The binding site on this BACK domain-containing protein posed a mixed chemical problem. Its helices and loops presented aliphatic and aromatic side chains among charged ones, so a binder had to cover nonpolar surface without stranding charges away from water.

Target sequence: MFSSRYLYSGKVEIDAETVLSLLYAAKKYDIPGLDSKCRSFLKENIDTENVCTILDQAILFDDEDLKSICLDFIMDKSEVVLKSDAFVQMTKSGLQEVLKLELFNASECELYTACKRWATQRCRDAGKEENYENIRQALTDELVYLIRYRP

Starting design, a helical minibinder of 92 residues: NKFKQLVERIVEIMDDPPSFEEFKEFIKEVEEFIGDDRFGLQFFKNLMMLLRMILAEALGEIDKKDKKERKRYEQIIEYIKQLIQRLKKKLQ

A model of the two together, with the target as the first chain:
Amino acid sequence: MFSSRYLYSGKVEIDAETVLSLLYAAKKYDIPGLDSKCRSFLKENIDTENVCTILDQAILFDDEDLKSICLDFIMDKSEVVLKSDAFVQMTKSGLQEVLKLELFNASECELYTACKRWATQRCRDAGKEENYENIRQALTDELVYLIRYRP
Amino acid sequence: NKFKQLVERIVEIMDDPPSFEEFKEFIKEVEEFIGDDRFGLQFFKNLMMLLRMILAEALGEIDKKDKKERKRYEQIIEYIKQLIQRLKKKLQ
């Protein structure tokens, strides 16, 4: 929730990327008190614009607690997150975790639409034609299965 | 090591700011780190963020405090802001 936009209101300028840096330094130097504070700070400042980025980092560093915090937030705010620009920038691993959410209350159609946006962005980033074949290839069989057979 | 001990004190201060006299000892220790040219740019960025986390905690709690405690928090907030400003100048 903290951004440069709030600098003039007396709120502290803290960005999630820097807190993530401190969190992983806390792990490296074995400072559990800092680890705990960084996790609390991220939980308080996770928003629809940053949650997918934070989720990707949690997965990369095998951080189950932070991953759970992100997934809980996504589950609570799914409508906004699925439509966000940050969603299409998520890694495939991050998307797989979102699609595995058992309490995710989106229809198959809504999920497919969001995943199609994601796959279309993959085609654009690769300079590929945005046709059915390339979009389907970007989705892979694994994501299609998760959309169709999600809990 | 000395940096780990400092970070552990920062975490304690976030939970429960100490007396003003104990806080002044913390300020002196931080100033010694700021003045040490052996540390690199990333170290000072991390230190500044840690001080910002103290500031955020104190700002979030100050409206819940009685008159006596509020004054103590105001002093802590003011000194932390000064340290952050020194770090900002150093990082320019």
């Amino acid at each position: 929730m903290f951004s440069s936009r709030y600098l003039y209101s007396g709120k502290v300028e803290i960005d999630a990327e820097t807190v993530l840096s401190l969190l992983y330094a806390a792990k490296k130097y074995d400072i559990p008190g800092l680890d705990s504070k960084c996790r609390s700070f991220l939980k308080e400042n996770i928003d629809t614009e940053n949650v997918c980025t934070i989720l990707d980092q949690a997965i990369l560093f095998d951080d189950e607690d932070l991953k759970s915090i992100c997934l809980d937030f996504i589950m609570d705010k799914s409508e906004v997150v699925l439509k966000s620009d940050a969603f299409v920038q998520m890694t495939k691993s991050g998307l797989q975790e979102v699609l595995k959410l058992e309490l995710f209350n989106a229809s198959e159609c809504e999920l497919y639409t969001a995943c199609k946006r994601w796959a279309t962005q993959r085609c654009r980033d690769a300079g590929k034609e945005e046709n059915y074949e390339n979009i389907r290839q970007a989705l892979t069989d694994e994501l299609v299965y998760l959309i169709r057979y999600r809990p | 090591n000395k940096f780990k001990q400092l970070v552990e004190r920062i975490v304690e201060i976030m939970d429960d700011p100490p007396s003003f006299e104990e806080f002044k000892e913390f300020i002196k220790e931080v100033e010694e780190f700021i003045g040490d040219d052996r540390f690199g740019l990333q170290f000072f960025k991390n230190l500044m963020m840690l001080l910002r986390m103290i500031l955020a905690e104190a700002l979030g709690e100050i409206d819940k405090k009685d008159k006596k405690e509020r004054k103590r928090y105001e002093q802590i907030i003011e000194y932390i802001k000064q340290l952050i400003q020194r770090l900002k100048k150093k990082l320019q």

All structures and effects reported here were computed predictions, not measurements. Each trial was built on, and compared with, the best design so far, termed the parent sequence.

Trial 1 combined V7T, N46L, L50Q and L55F. Binder Val7, in helix 1, had touched target Ile31 and Leu34; in helix 3, Asn46 and Leu50 had touched target Leu22, and Leu55 target Val12. Predicted binding after these substitutions was far weaker, and the binder could not be placed reliably. Polar groups at nonpolar contacts may have contributed, but no substitution was tested alone.

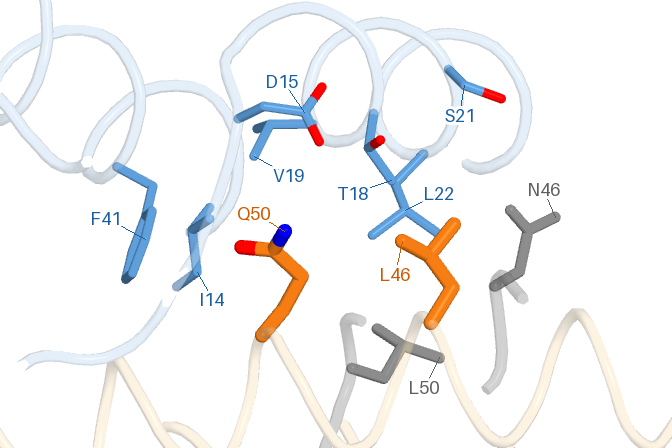
L50Q and N46L are overlaid on the parent's pose near target Thr18 and Leu22, with old side chains gray, new ones orange and target residues blue. Each close-up shows one of several predicted models, with close polar atoms joined by dashes; the discussion ignores those that don't recur across predictions.

Trial 2 paired V7F with A56Y. Binder Val7 had lain against target Ile31 and Leu34, and Ala56, in helix 3, against target Val12 and Phe41. The modelled complex remained about as stable as before. Phe7 kept the same partners, while Tyr56 met target Ser9, Ile14 and Phe41, suggesting that both positions had room for a ring.

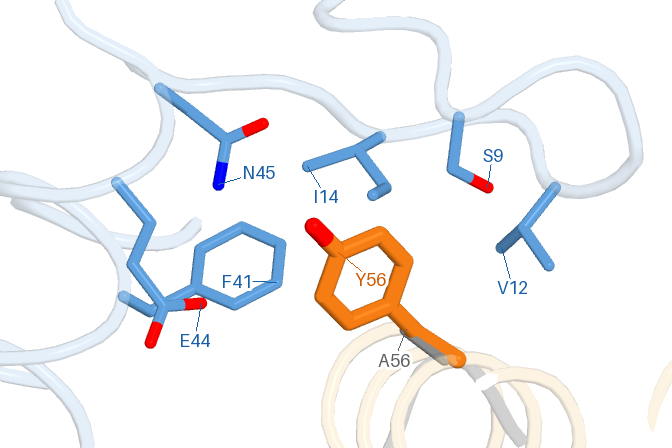
A56Y is shown with target Ser9, Val12, Ile14 and Phe41.

Trial 3 introduced M53Y in helix 3, where methionine had rested against target Lys37, Cys38 and Phe41. The prediction strongly favored the parent sequence. No dependable binding orientation emerged, possibly because a rigid ring could not fit where the flexible methionine had.

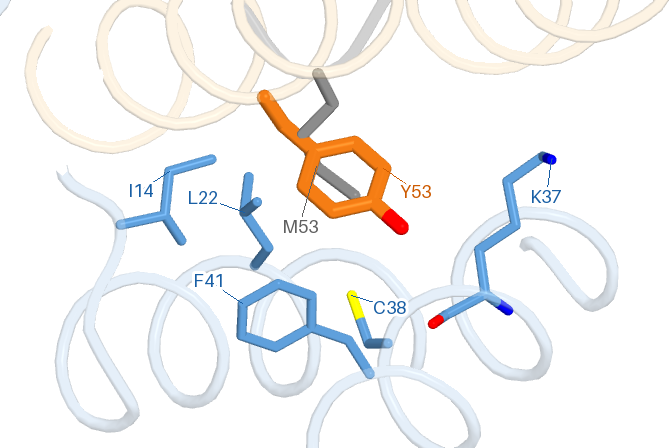
M53Y is shown with target Lys37, Cys38 and Phe41.

Trial 4 replaced the same methionine with a shorter side chain, M53N. Binding was predicted to be far weaker, and the binder's placement was uncertain. With both a bulky phenol and a small amide disfavored, this position probably needed nonpolar character as well as a suitable shape.

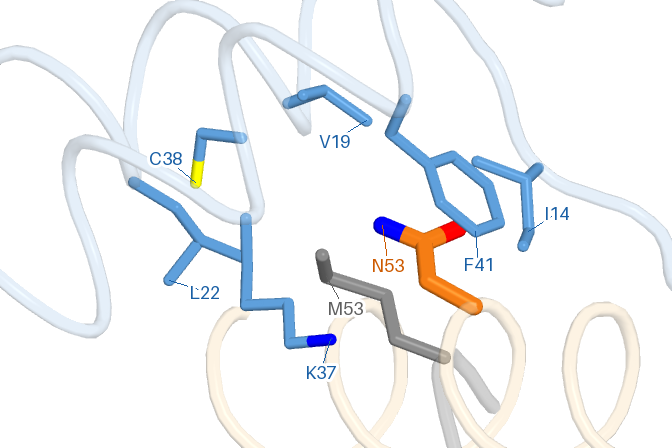
M53N is overlaid on the parent's pose near target Lys37, Cys38 and Phe41.

Trial 5 made V11Q in helix 1, where valine had contacted target Gly33, Leu34 and Lys37. Owing to this substitution, the modelled complex weakened sharply and had no well-defined geometry. Glycine lets a neighboring helix approach closely, which probably left little room for a longer, polar side chain.

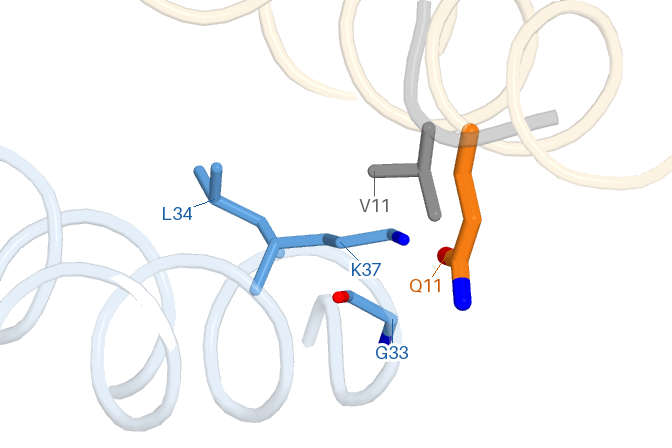
V11Q is overlaid on the parent's pose near target Gly33, Leu34 and Lys37.

Trial 6 tested A56F, at the alanine facing target Val12 and Phe41. The predicted advantage went to the variant, which became the parent sequence. Phe56 reached target Arg5, Ser9, Phe41 and Glu44, plausibly covering surface that a methyl group could not. Elsewhere, binder Lys4 gained a hydrogen bond to the backbone of target Tyr29, and binder Val11 lost contact with target Lys37.

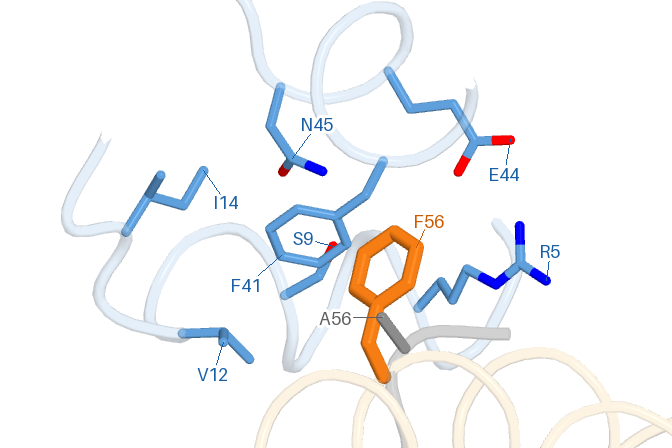
A56F is shown with target Arg5, Ser9, Phe41 and Glu44.

Trial 7 combined M49L and I62T. Binder Met49, in helix 3, had spread across target Ile14, Asp15, Thr18, Val19, Leu22 and Phe41, while loop residue Ile62 had grazed target Ser4. Predicted binding was stronger, and both substitutions were carried forward. Leu49 touched only target Ile14, and Thr62 made no lasting contact. The binder shifted: its Phe3 met target Tyr29, its Lys4 exchanged the Tyr29 hydrogen bond for a backbone hydrogen bond and salt bridge with target Asp30, and its Met53 left target Lys37 and Cys38. The benefit may have come from this reseating, although neither substitution was isolated.

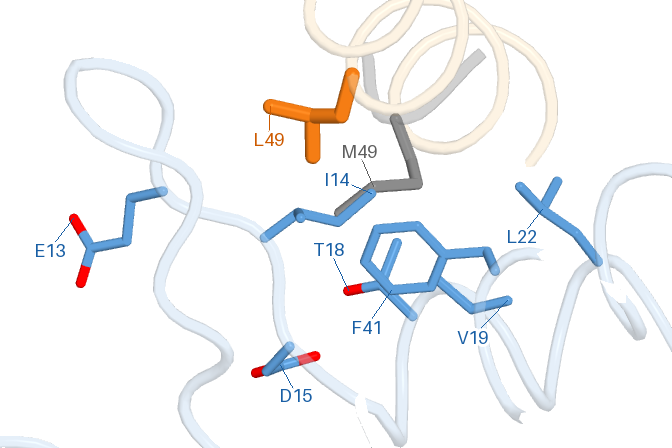
M49L is shown with target Ile14, Thr18, Leu22 and Phe41.

Trial 8 introduced V11W at the valine that, in this parent, touched target Gly33, Leu34 and Lys37. The complex was predicted to weaken greatly. Trp11 kept those partners and binder Phe56 gained target Val12, so the contacts alone did not explain the loss. The indole was probably too large for such a close approach.

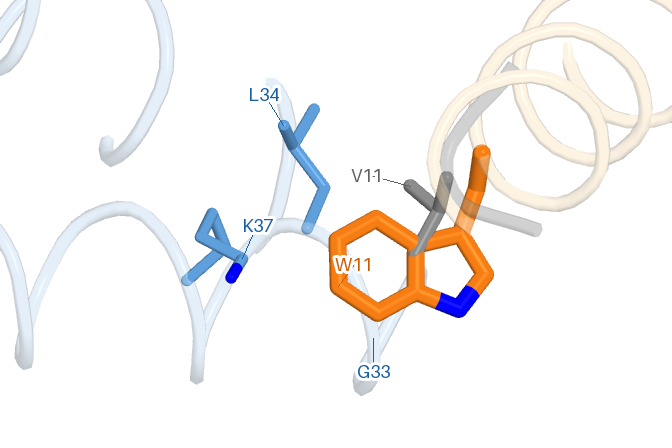
V11W is shown with target Gly33, Leu34 and Lys37.

Trial 9 paired N46D with L50F. Binder Asn46 had touched target Thr18 and Leu22 and hydrogen-bonded to target Ser21; Leu50 had touched target Ile14, Leu22 and Phe41. Variant and parent roughly tied in predicted binding, so the parent was retained. Asp46 lost the hydrogen bond, while Phe50 additionally reached target Val19, Leu34, Lys37 and Cys38. Binder Phe56 gained target Tyr8, but binder Leu49 lost target Ile14. These changes may have offset one another.

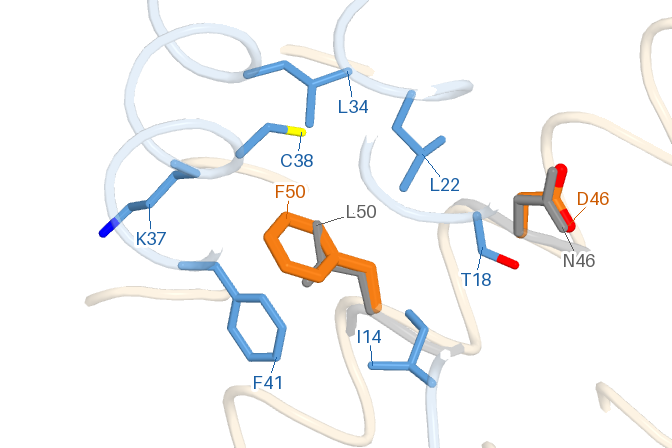
L50F and N46D are shown with target Thr18, Leu22, Cys38 and Phe41.

Trial 10 made E57K at a helix 3 glutamate with no consistent target contact. Computed binding was essentially unchanged. Lys57 formed a salt bridge with target Glu44, but such pairs often barely repay the cost of shedding water, which may have applied here.

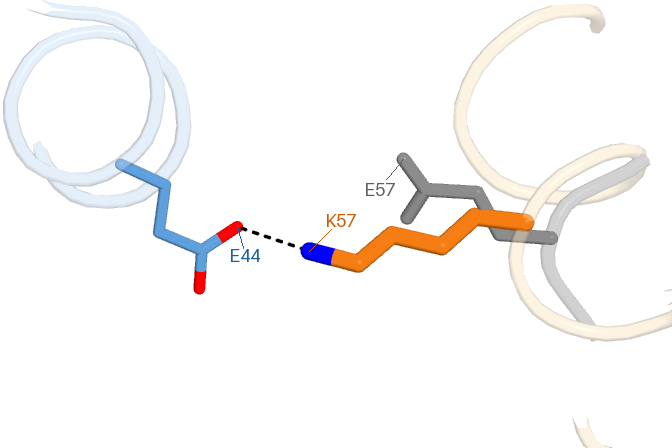
E57K is shown with target Glu44.

Trial 11 isolated L50F, at the leucine facing target Ile14, Leu22 and Phe41. The modelled complex held together about as before. The ring again extended toward target Val19, Leu34, Lys37 and Cys38, and binder Leu49 again lost target Ile14. The extra bulk apparently redistributed packing without improving it.

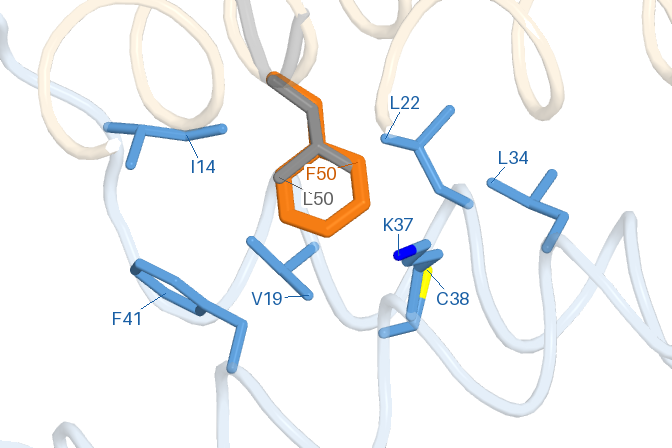
L50F is shown with target Ile14, Leu22, Leu34 and Phe41.

Trial 12 combined R52H and F56S in helix 3. Arg52 had touched target Val12, and Phe56 by then lay against target Lys11. The prediction favored neither sequence. His52 kept its predecessor's contact, whereas Ser56 had no steady partner. The ring at position 56 may have mattered less once the binder had shifted.

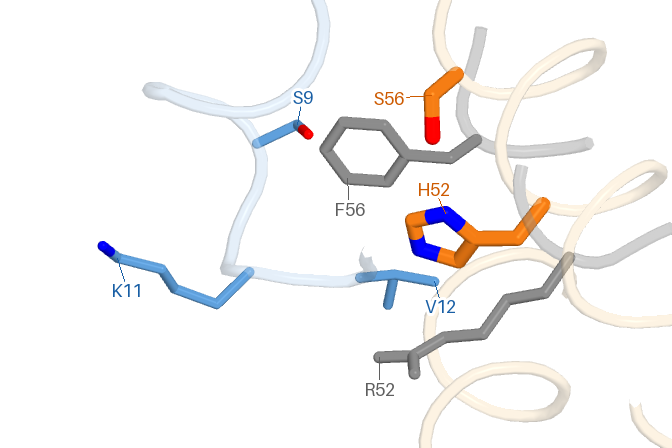
F56S and R52H are shown with target Ser9, Lys11 and Val12.

Trial 13 introduced E8H, V11T, F43Y and F56Y. Binder Glu8 had brushed target Ile31, and Val11 had met target Gly33, Leu34 and Lys37. In helix 3, Phe43 had covered target Leu22, Ala25 and Leu34, and Phe56 had touched target Lys11. Predicted binding was far weaker. His8 and Tyr56 made no lasting contacts, Thr11 lost target Lys37, and Tyr43 lost target Leu34, which binder Leu47 picked up. Hydroxyl groups on nonpolar surface were a plausible cost, though individual effects were unresolved.

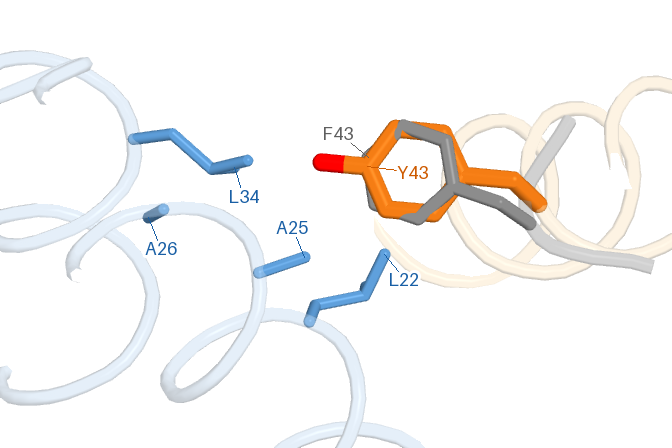
F43Y is shown with target Leu22, Ala25 and Leu34.

Trial 14 combined K4L, D15N, L47T and M53I. In helix 1, Lys4 and Asp15 had formed salt bridges with target Asp30 and Lys37, respectively; in helix 3, Leu47 had touched target Leu22, and Met53 target Val12. With these substitutions, the modelled complex weakened. Leu4 lay against target Ile31, Asn15 hydrogen-bonded to target Lys37, Thr47 scarcely reached target Leu22, and Ile53 met target Val12, Ile14 and Phe41. Losing the salt bridges may have outweighed the new packing.

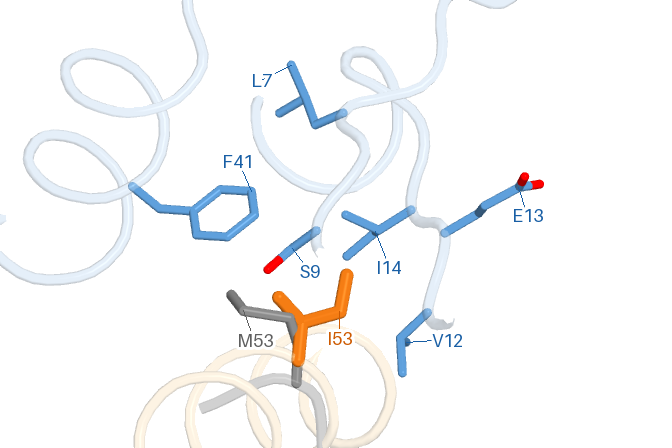
M53I is shown with target Val12, Ile14 and Phe41.

Trial 15 made N46D, R52H, I77L and K81Y. Binder Asn46 had engaged target Thr18, Ser21 and Leu22, and Arg52 target Val12, while Ile77 and Lys81, in helix 4, had no regular partners on the target. Predicted binding favored the variant, which became the parent sequence. Asp46 and His52 preserved the earlier packing, without the hydrogen bond to target Ser21, and Leu77 stayed out of contact. Tyr81 settled against target Lys11 and Val12. Added coverage of this loop was a possible explanation, but the gain could be assigned only to the set.

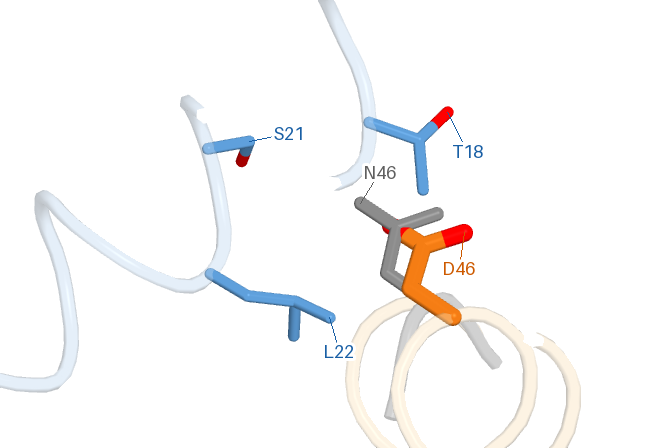
N46D is shown with target Thr18, Ser21 and Leu22.

Trial 16 combined F3M, V11I, L49F and I84K. Binder Phe3 had touched target Tyr29, and Val11 target Gly33, Leu34 and Lys37; Leu49 had touched target Ile14, and Ile84, in helix 4, target Val12. Binding was predicted to be far weaker. Met3 and Lys84 disengaged, Ile11 kept the same partners, and Phe49 moved to target Asp15, Thr18 and Val19. Binder Phe43 and Leu47 gained target Leu34, but binder His52 and Tyr81 lost target Val12 and Lys11, respectively. Reduced coverage of target Tyr29 and the Val12 loop probably contributed.

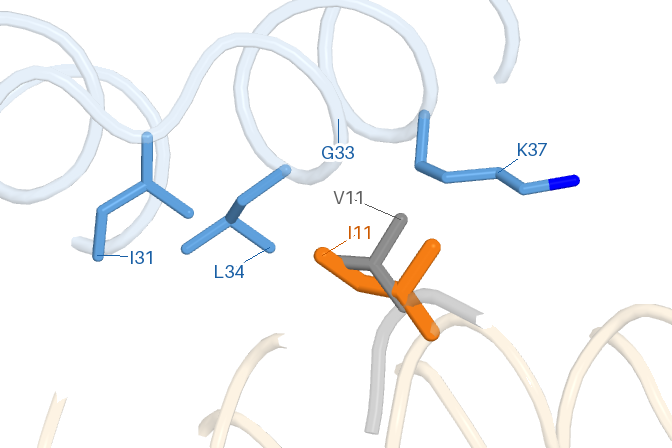
V11I is shown with target Gly33, Leu34 and Lys37.

The best design was that of trial 15, which carried N46D, M49L, R52H, A56F, I62T, I77L and K81Y. Its interface was modelled with confidence, and its predicted binding was far better than that of the starting design.

Final sequence: NKFKQLVERIVEIMDDPPSFEEFKEFIKEVEEFIGDDRFGLQFFKDLMLLLHMILFEALGETDKKDKKERKRYEQILEYIYQLIQRLKKKLQ

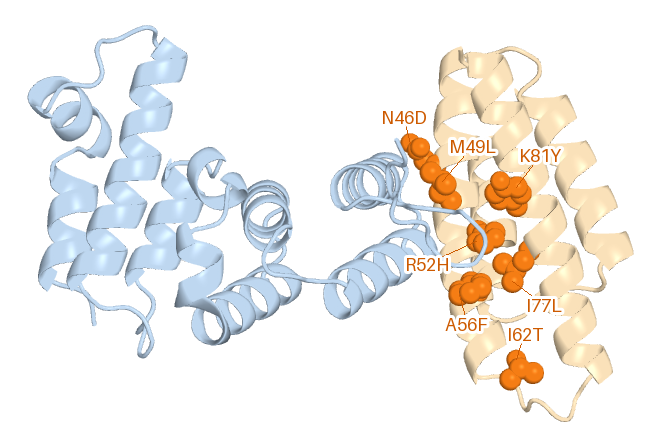
The final complex is shown with the target pale blue, the binder pale orange and side chains that differ from the start as orange spheres.

Overall, the predictions favored a nonpolar interface bordered by complementary charges. In binder helix 1, this meant Phe3 on target Tyr29, Val7 on target Ile31, a compact Val11 against target Gly33 and Leu34, and Met14 along target Lys37, with Lys4 and Asp15 pairing with target Asp30 and Lys37. In helix 3, hydrophobic side chains at positions 43, 49, 50 and 53 covered the target surface formed by Val12, Ile14, Leu22, Ala25 and Phe41, and either leucine or phenylalanine served at 50. Binder Tyr81 and Ile84 extended coverage over the target's Val12 loop, while phenylalanine at 56 helped early but later appeared dispensable.

The clearest changes to avoid were glutamine or tryptophan at binder position 11 and tyrosine or asparagine at 53. Combinations that put polar groups on the nonpolar face or removed the helix 1 salt bridges were also disfavored. Neither broader packing at 50 nor an extra salt bridge at 57 was enough to improve predicted binding.